Binder design against a bacterial Zn-ribbon domain-containing OB-fold protein

Target sequence: MITNMNIREILKQKLGCKDEDFDRPMPVPAPWSMPFWDAARKRKLVLKKCTCCGHIDHPPYLYCTSCSEEECEWIEASGKATLYAYAVNVYGVPFAFMEDLPYVLALVDLPEGPRMISNIVGCDPKDLKNGMELKVVFDDVSPEITLPKWKPVSK

Starting binder sequence: GEEEEDKILARLEITVKGKTKTVDVTERTLKEYEKEAEKDKEGYFIRDIFPSMKAAIAALIYYAKKLDQ

Modelled complex:
């Protein structure tokens, strides 16, 4: 792997990257989203369900997007999803993510209702098909932060 | 200048319902993608999960809607 000292300058020249684009970005959890993050560290996917109308949001907003009430409960999701849409970078991957190639961004539909932005891992992107079944996996991106990502069901 | 707004920041292949489109993300098109992404109010979770992939995320959201129609 090329050392980080030269790649930052190249990417700033070629792509207009800012210095903060080279830091390994970690999520900054909001206080109202902490149950999601705590569960992810325990390899569980939880979703925020409004207790007033039953609507399930993801991301977990402070107020329900359907009825605007704040009171919620956290439910464990099945850990299943289907692939709605995906993007494969041909060019312009930030340096912090070049070791994660092939890097696949995805919109996945959970049977619980929400659509989630995440990553597909564990496969050649050429094998991806819209509507395929996915299972959640958990990636420890730092000692403090675990990200739910998705892989094709092995069958 | 205006030529800088047409500089390609990223090139993506976006696939929805079996339709694939190659998308060039420039500063000019990124402004449009960000406006559509900001309609997802409290989009802090996108920032929380993918802060350095903002352009690609915005483009995916934008074109998933367009290609699904």

All structures and binding outcomes here are computed predictions, with no experiments behind them.

Trial 1. Swapping A10V and I57F into the starting binder is predicted to strengthen binding. Binder Phe57 keeps isoleucine's contacts with target Leu105 and Ile117 and adds Ser118, while binder position 10 stays at the margin of the interface. The ring plausibly covers this nonpolar patch better, though neither swap is tested alone. The pair becomes the current lead.

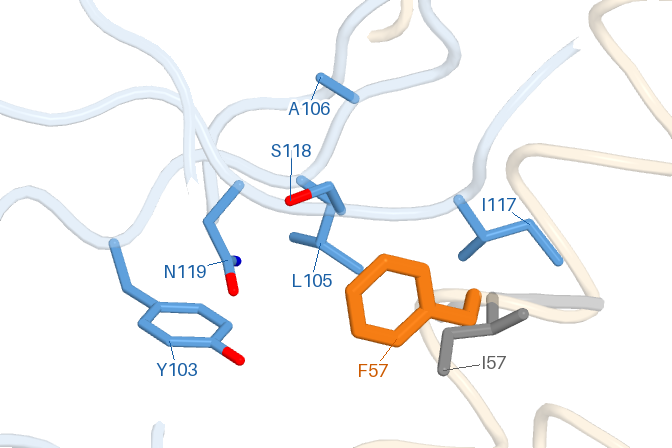
I57F near target Leu105, Ile117 and Ser118, with the old side chain gray, the new one orange and target residues blue. In every panel, a dashed line is a polar contact in that particular model; a bond that most other predictions lack is treated as absent in the text.

Trial 2. K41G with F45Y leaves predicted affinity about level. Binder Tyr45 still meets target Pro59 and adds Ile117 and a hydrogen bond to His58, but binder Gly41 gives up most of lysine's contact with target Tyr61 and Thr65. Gain and loss may cancel, and neither swap is kept.

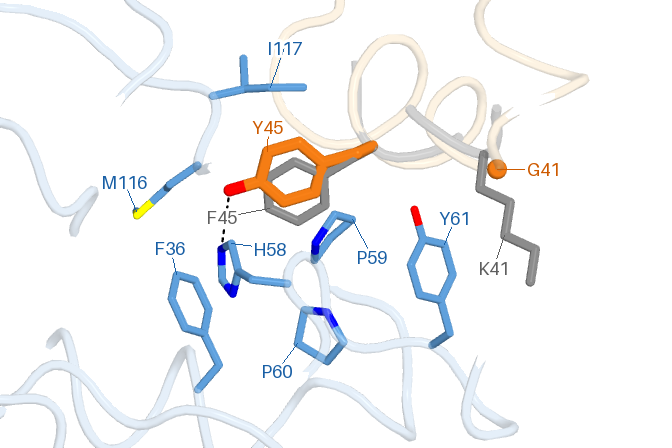
F45Y and K41G with target His58, Pro59, Tyr61 and Ile117.

Trial 3. L9V plus F57E is expected to hurt. Binder position 9 only grazes the target either way. The likelier cause is binder Glu57, which sets a charge against target Leu105 and Ile117, where nonpolar side chains cannot replace the water it sheds. The current lead stays.

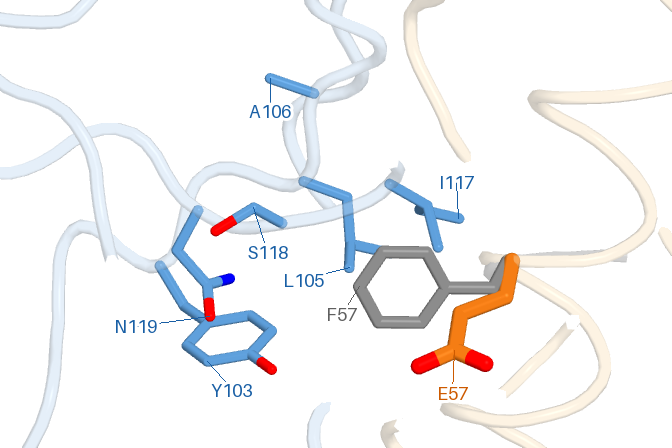
F57E beside target Leu105, Ile117 and Ser118.

Trial 4. With L12V, I49V and S52H, predicted affinity rises. Both valines reach the same target residues as their larger predecessors: Ala87 and Asn89 for binder position 12, Pro27 and Trp37 for position 49. Binder His52 leaves target Pro25, stays against Phe97 and gains a hydrogen bond to Tyr103. That bond may contribute, but its effect is not isolated. All three swaps carry forward.

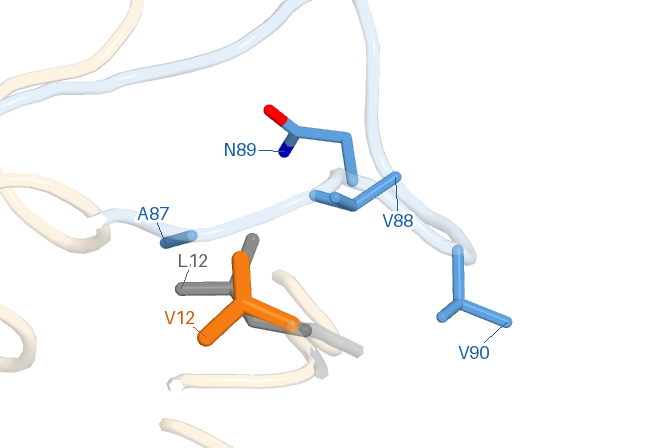
L12V alongside target Ala87, Val88, Asn89 and Val90.

Trial 5. V16R and H52L are predicted to weaken binding greatly. Binder Leu52 touches more of the target, including Pro25 and Pro94, but cannot hydrogen-bond to Tyr103. Binder Arg16 bonds to the backbone of target Tyr84, yet brings bulk and charge where valine lay against Ala85. Either could be costly, and both are dropped.

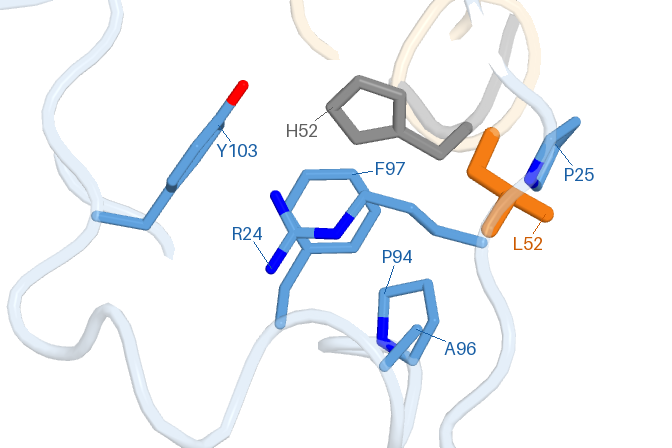
H52L among target Pro25, Pro94, Phe97 and Tyr103.

Trial 6. After V12W, E13V and D68H, predicted affinity falls sharply. Binder Trp12 extends to target Val88, Tyr103 and Leu105, perhaps crowding a site that valine fits. Binder Val13 preserves the backbone pairing with target Val88, while binder His68 retains only a hydrogen bond to target Tyr84. The loss cannot be pinned on one swap, and none is kept.

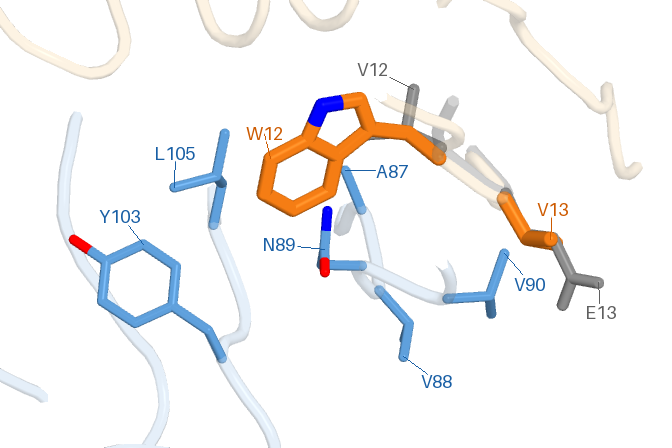
V12W and E13V with target Val88, Val90, Tyr103 and Leu105.

Trial 7. E13S with I46K is expected to hurt badly. Binder Ser13 still pairs with the backbone of target Val88 but no longer reaches Val90, and binder Lys46 loses isoleucine's contact with target Ile117. Uncovering these nonpolar side chains may explain the result. The current lead stands.

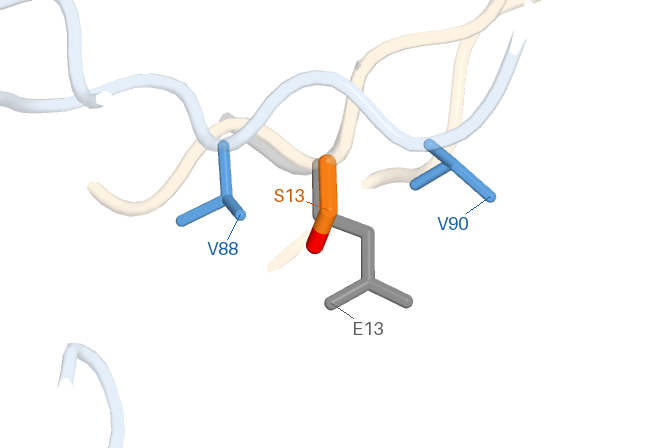
E13S next to target Val88 and Val90.

Trial 8. L9I and F57Y make little difference to predicted binding. Binder Tyr57 stays on target Leu105 and Ile117 and adds hydrogen bonds to Asn119 and the Ser118 backbone, while binder Ile9 remains peripheral. The new bonds may merely repay the cost of taking a hydroxyl out of water. Neither swap is adopted.

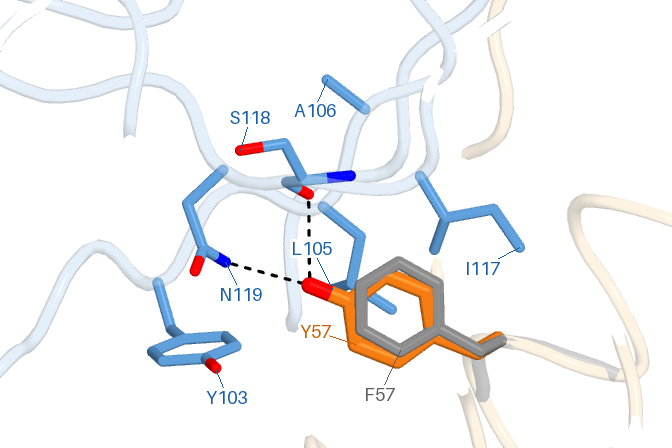
F57Y with target Leu105, Ile117, Ser118 and Asn119.

Trial 9. P51Y together with L60M is predicted to diminish binding. Binder Pro51 rests against target Pro25, whereas tyrosine finds no lasting partner. Binder Met60 occupies much the same site as leucine but misses target Ala85. Either loss could matter, and the pair is set aside.

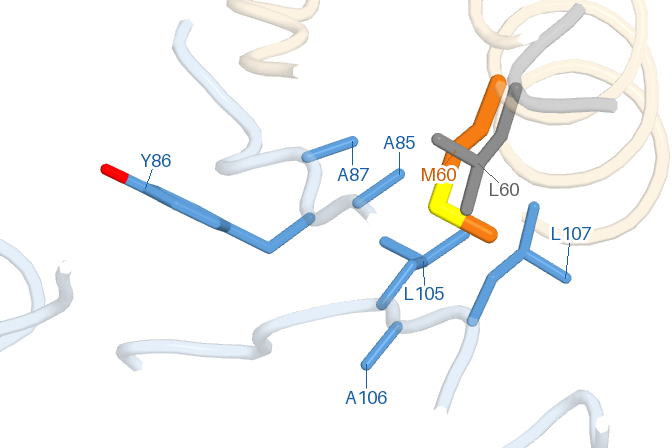
L60M against target Ala85, Ala87, Leu105 and Leu107.

Trial 10. E42Y and D48N are predicted to boost binding. Where glutamate met only target Ile117, binder Tyr42 also lies against target Pro59 and Arg115 and hydrogen-bonds to the Arg115 backbone. Binder Asn48 keeps the backbone bond to target Val28. A ring with a polar tip seems to suit this site, although removing negative charge could also help. Both swaps join the current lead.

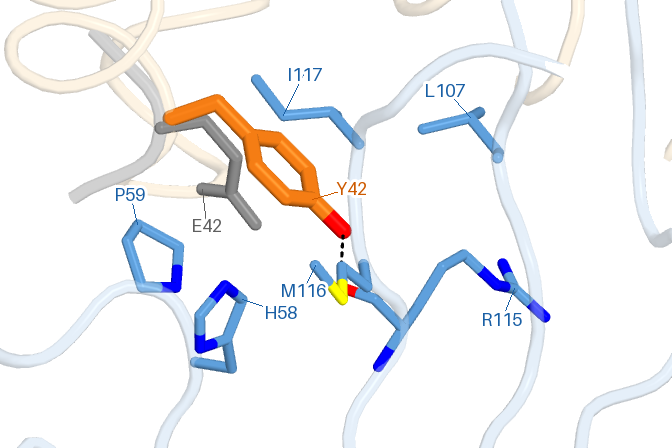
E42Y near target Pro59, Arg115 and Ile117.

Trial 11. With Y44E and F45Y, predicted affinity holds roughly steady. Binder Glu44 loses all of tyrosine's steady contacts, including hydrogen bonds to target Trp32 and the Pro60 backbone. Binder Tyr45 keeps target Pro59 but leaves Phe36, Trp37 and Ile117. The contacts do not explain why this costs so little. The current lead is unchanged.

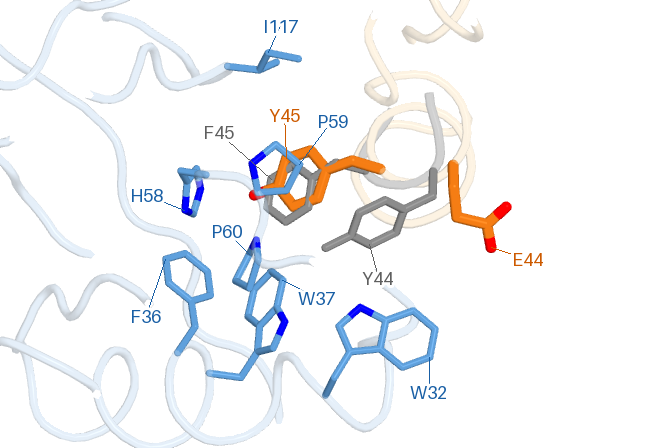
Y44E and F45Y with target Trp32, Phe36, Trp37 and Pro59.

Trial 12. H52W plus M53P is predicted to weaken binding. Binder Trp52 gains target Pro25 and Pro94 but loses the hydrogen bond to Tyr103, as leucine did in trial 5, which suggests that the bond matters. Binder Pro53, however, also gives up methionine's contact with target Leu105 and may constrain its own loop. Both swaps are discarded.

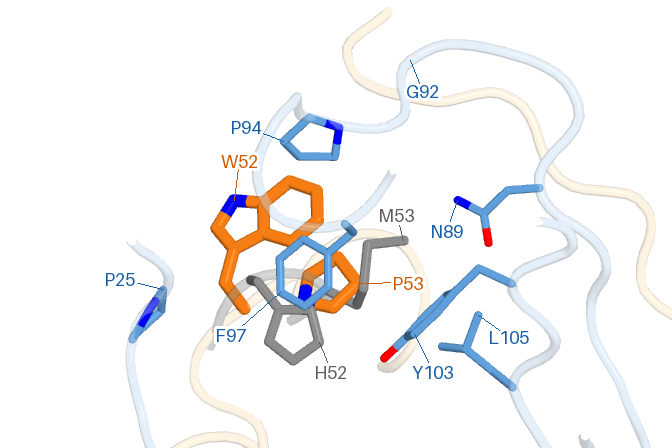
H52W and M53P among target Pro94, Phe97, Tyr103 and Leu105.

Trial 13. On swapping in K41W and V49F, predicted affinity falls. Binder Trp41 loses target Thr65 and a backbone hydrogen bond to Tyr61. Binder Phe49 spreads onto target Phe36, Pro59 and Pro60, while binder Tyr42 loses target Pro59, Ile117 and its bond to Arg115. The added bulk may displace a useful neighbor, and the current lead remains.

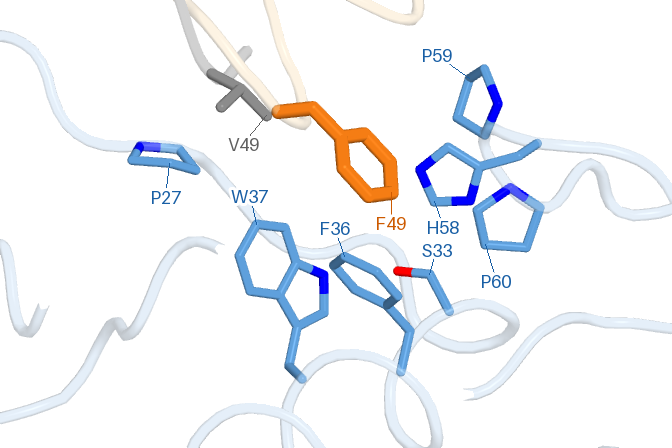
V49F beside target Phe36, Trp37, Pro59 and Pro60.

Trial 14. L9V and P51N are expected to have little effect. Binder Val9 stays on the fringe, and binder Asn51 loses proline's contact with target Pro25. That contact therefore looks dispensable, and its loss alone probably does not account for trial 9. Neither swap carries forward.

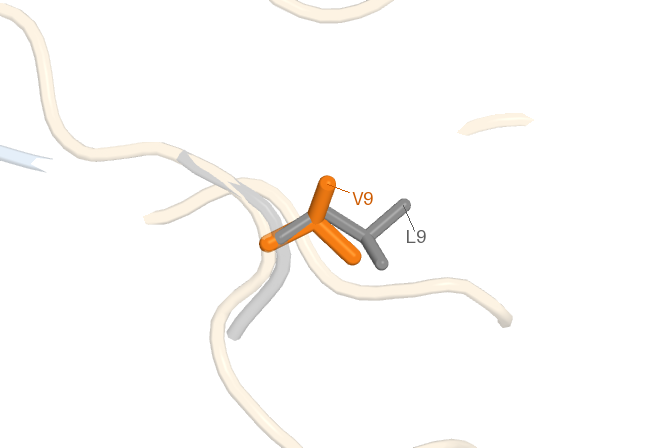
L9V on the binder, with no target residue near enough to draw.

Trial 15. V10I with L60M leaves predicted binding much as it was. Binder Ile10 only brushes target Gly92, which valine met more fully, and binder Met60 trades target Ala85 and Leu107 for Ile117. Methionine seems tolerable on this nonpolar surface, pointing to binder Tyr51 or the combination as the trouble in trial 9. The current lead is retained.

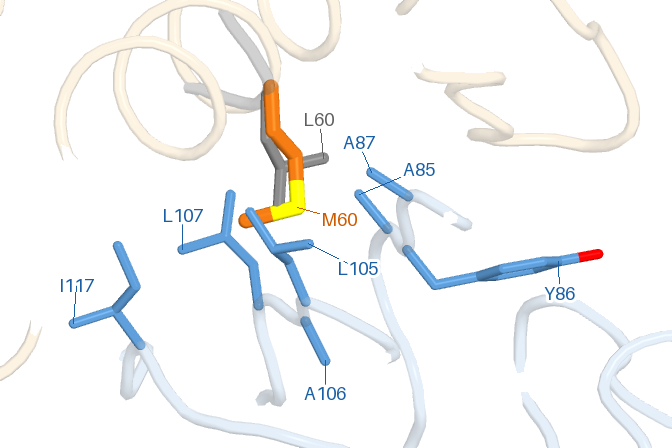
L60M with target Ala85, Leu105, Leu107 and Ile117.

Trial 16. E5M, F45Y and F50Y are predicted to be about neutral together. Binder position 5 has no lasting target contact before or after. Binder Tyr50 leaves target Ile117 and hydrogen-bonds to Asn119, while binder Tyr45 loses target Phe36 and Trp37. The polar gain may offset the nonpolar losses, and the swaps are not kept.

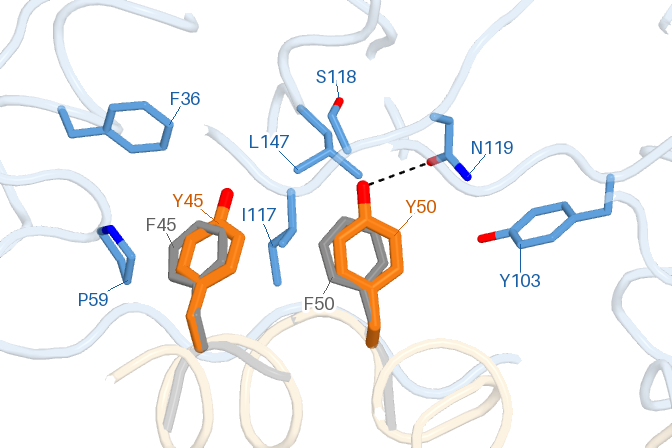
F45Y and F50Y near target Phe36, Pro59, Ile117 and Asn119.

Trial 17. With I14V, F45Y and F50Y, predicted affinity hardly moves. Binder position 14 only skims target Tyr86 and Ala87 with either side chain. Binder Tyr50 again bonds to target Asn119, and binder Tyr45 holds only target Pro59. The extra hydroxyls again appear to bring no net benefit, so the current lead stays.

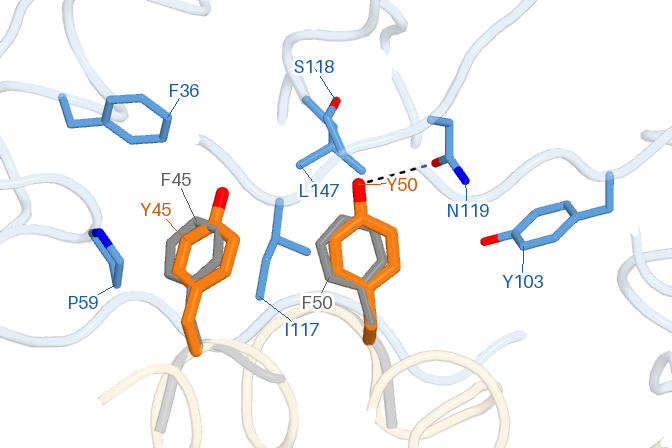
F45Y and F50Y with target Pro59, Ser118, Asn119 and Leu147.

The best design overall comes from trial 10. It carries A10V, L12V, E42Y, D48N, I49V, S52H and I57F, and is predicted to bind far more strongly than the starting binder, through a confidently modelled interface.

Final binder sequence: GEEEEDKILVRVEITVKGKTKTVDVTERTLKEYEKEAEKDKYGYFIRNVFPHMKAAFAALIYYAKKLDQ

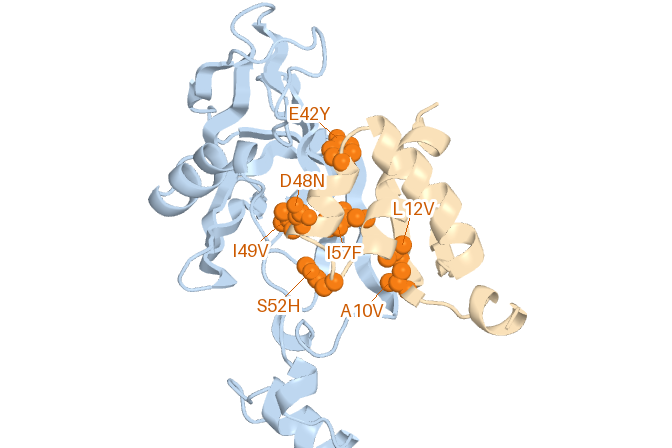
The final complex, with the target pale blue, the binder pale orange and side chains that differ from the start as orange spheres.

The predictions favor a binder strand whose positions 11, 13 and 15 pair, backbone to backbone, with the target strand from Tyr86 to Tyr91. Along it, they appear to prefer a compact residue such as valine at binder position 12 and a side chain at 13 that reaches target Val90. The nonpolar target surface around Leu105 and Ile117 suits an aromatic ring at binder position 57 and leucine or methionine at 60.

The favored design also has rings that combine surface contact with a hydrogen bond: binder Tyr42 at the backbone of target Arg115, and binder His52 at target Tyr103. Small binder Val49 sits against target Trp37. Binder Tyr44, Phe45 and Phe50 make broad contact but seem to tolerate the replacements tried.

The predictions argue against charged residues at binder positions 16, 46 and 57, large rings at 12 and 49, serine at 13, proline at 53, and replacements for His52 that lose its hydrogen bond. Because every swap was made alongside others, each of these preferences is an inference. Touching more target residues or adding a hydrogen bond does not by itself ensure higher predicted affinity.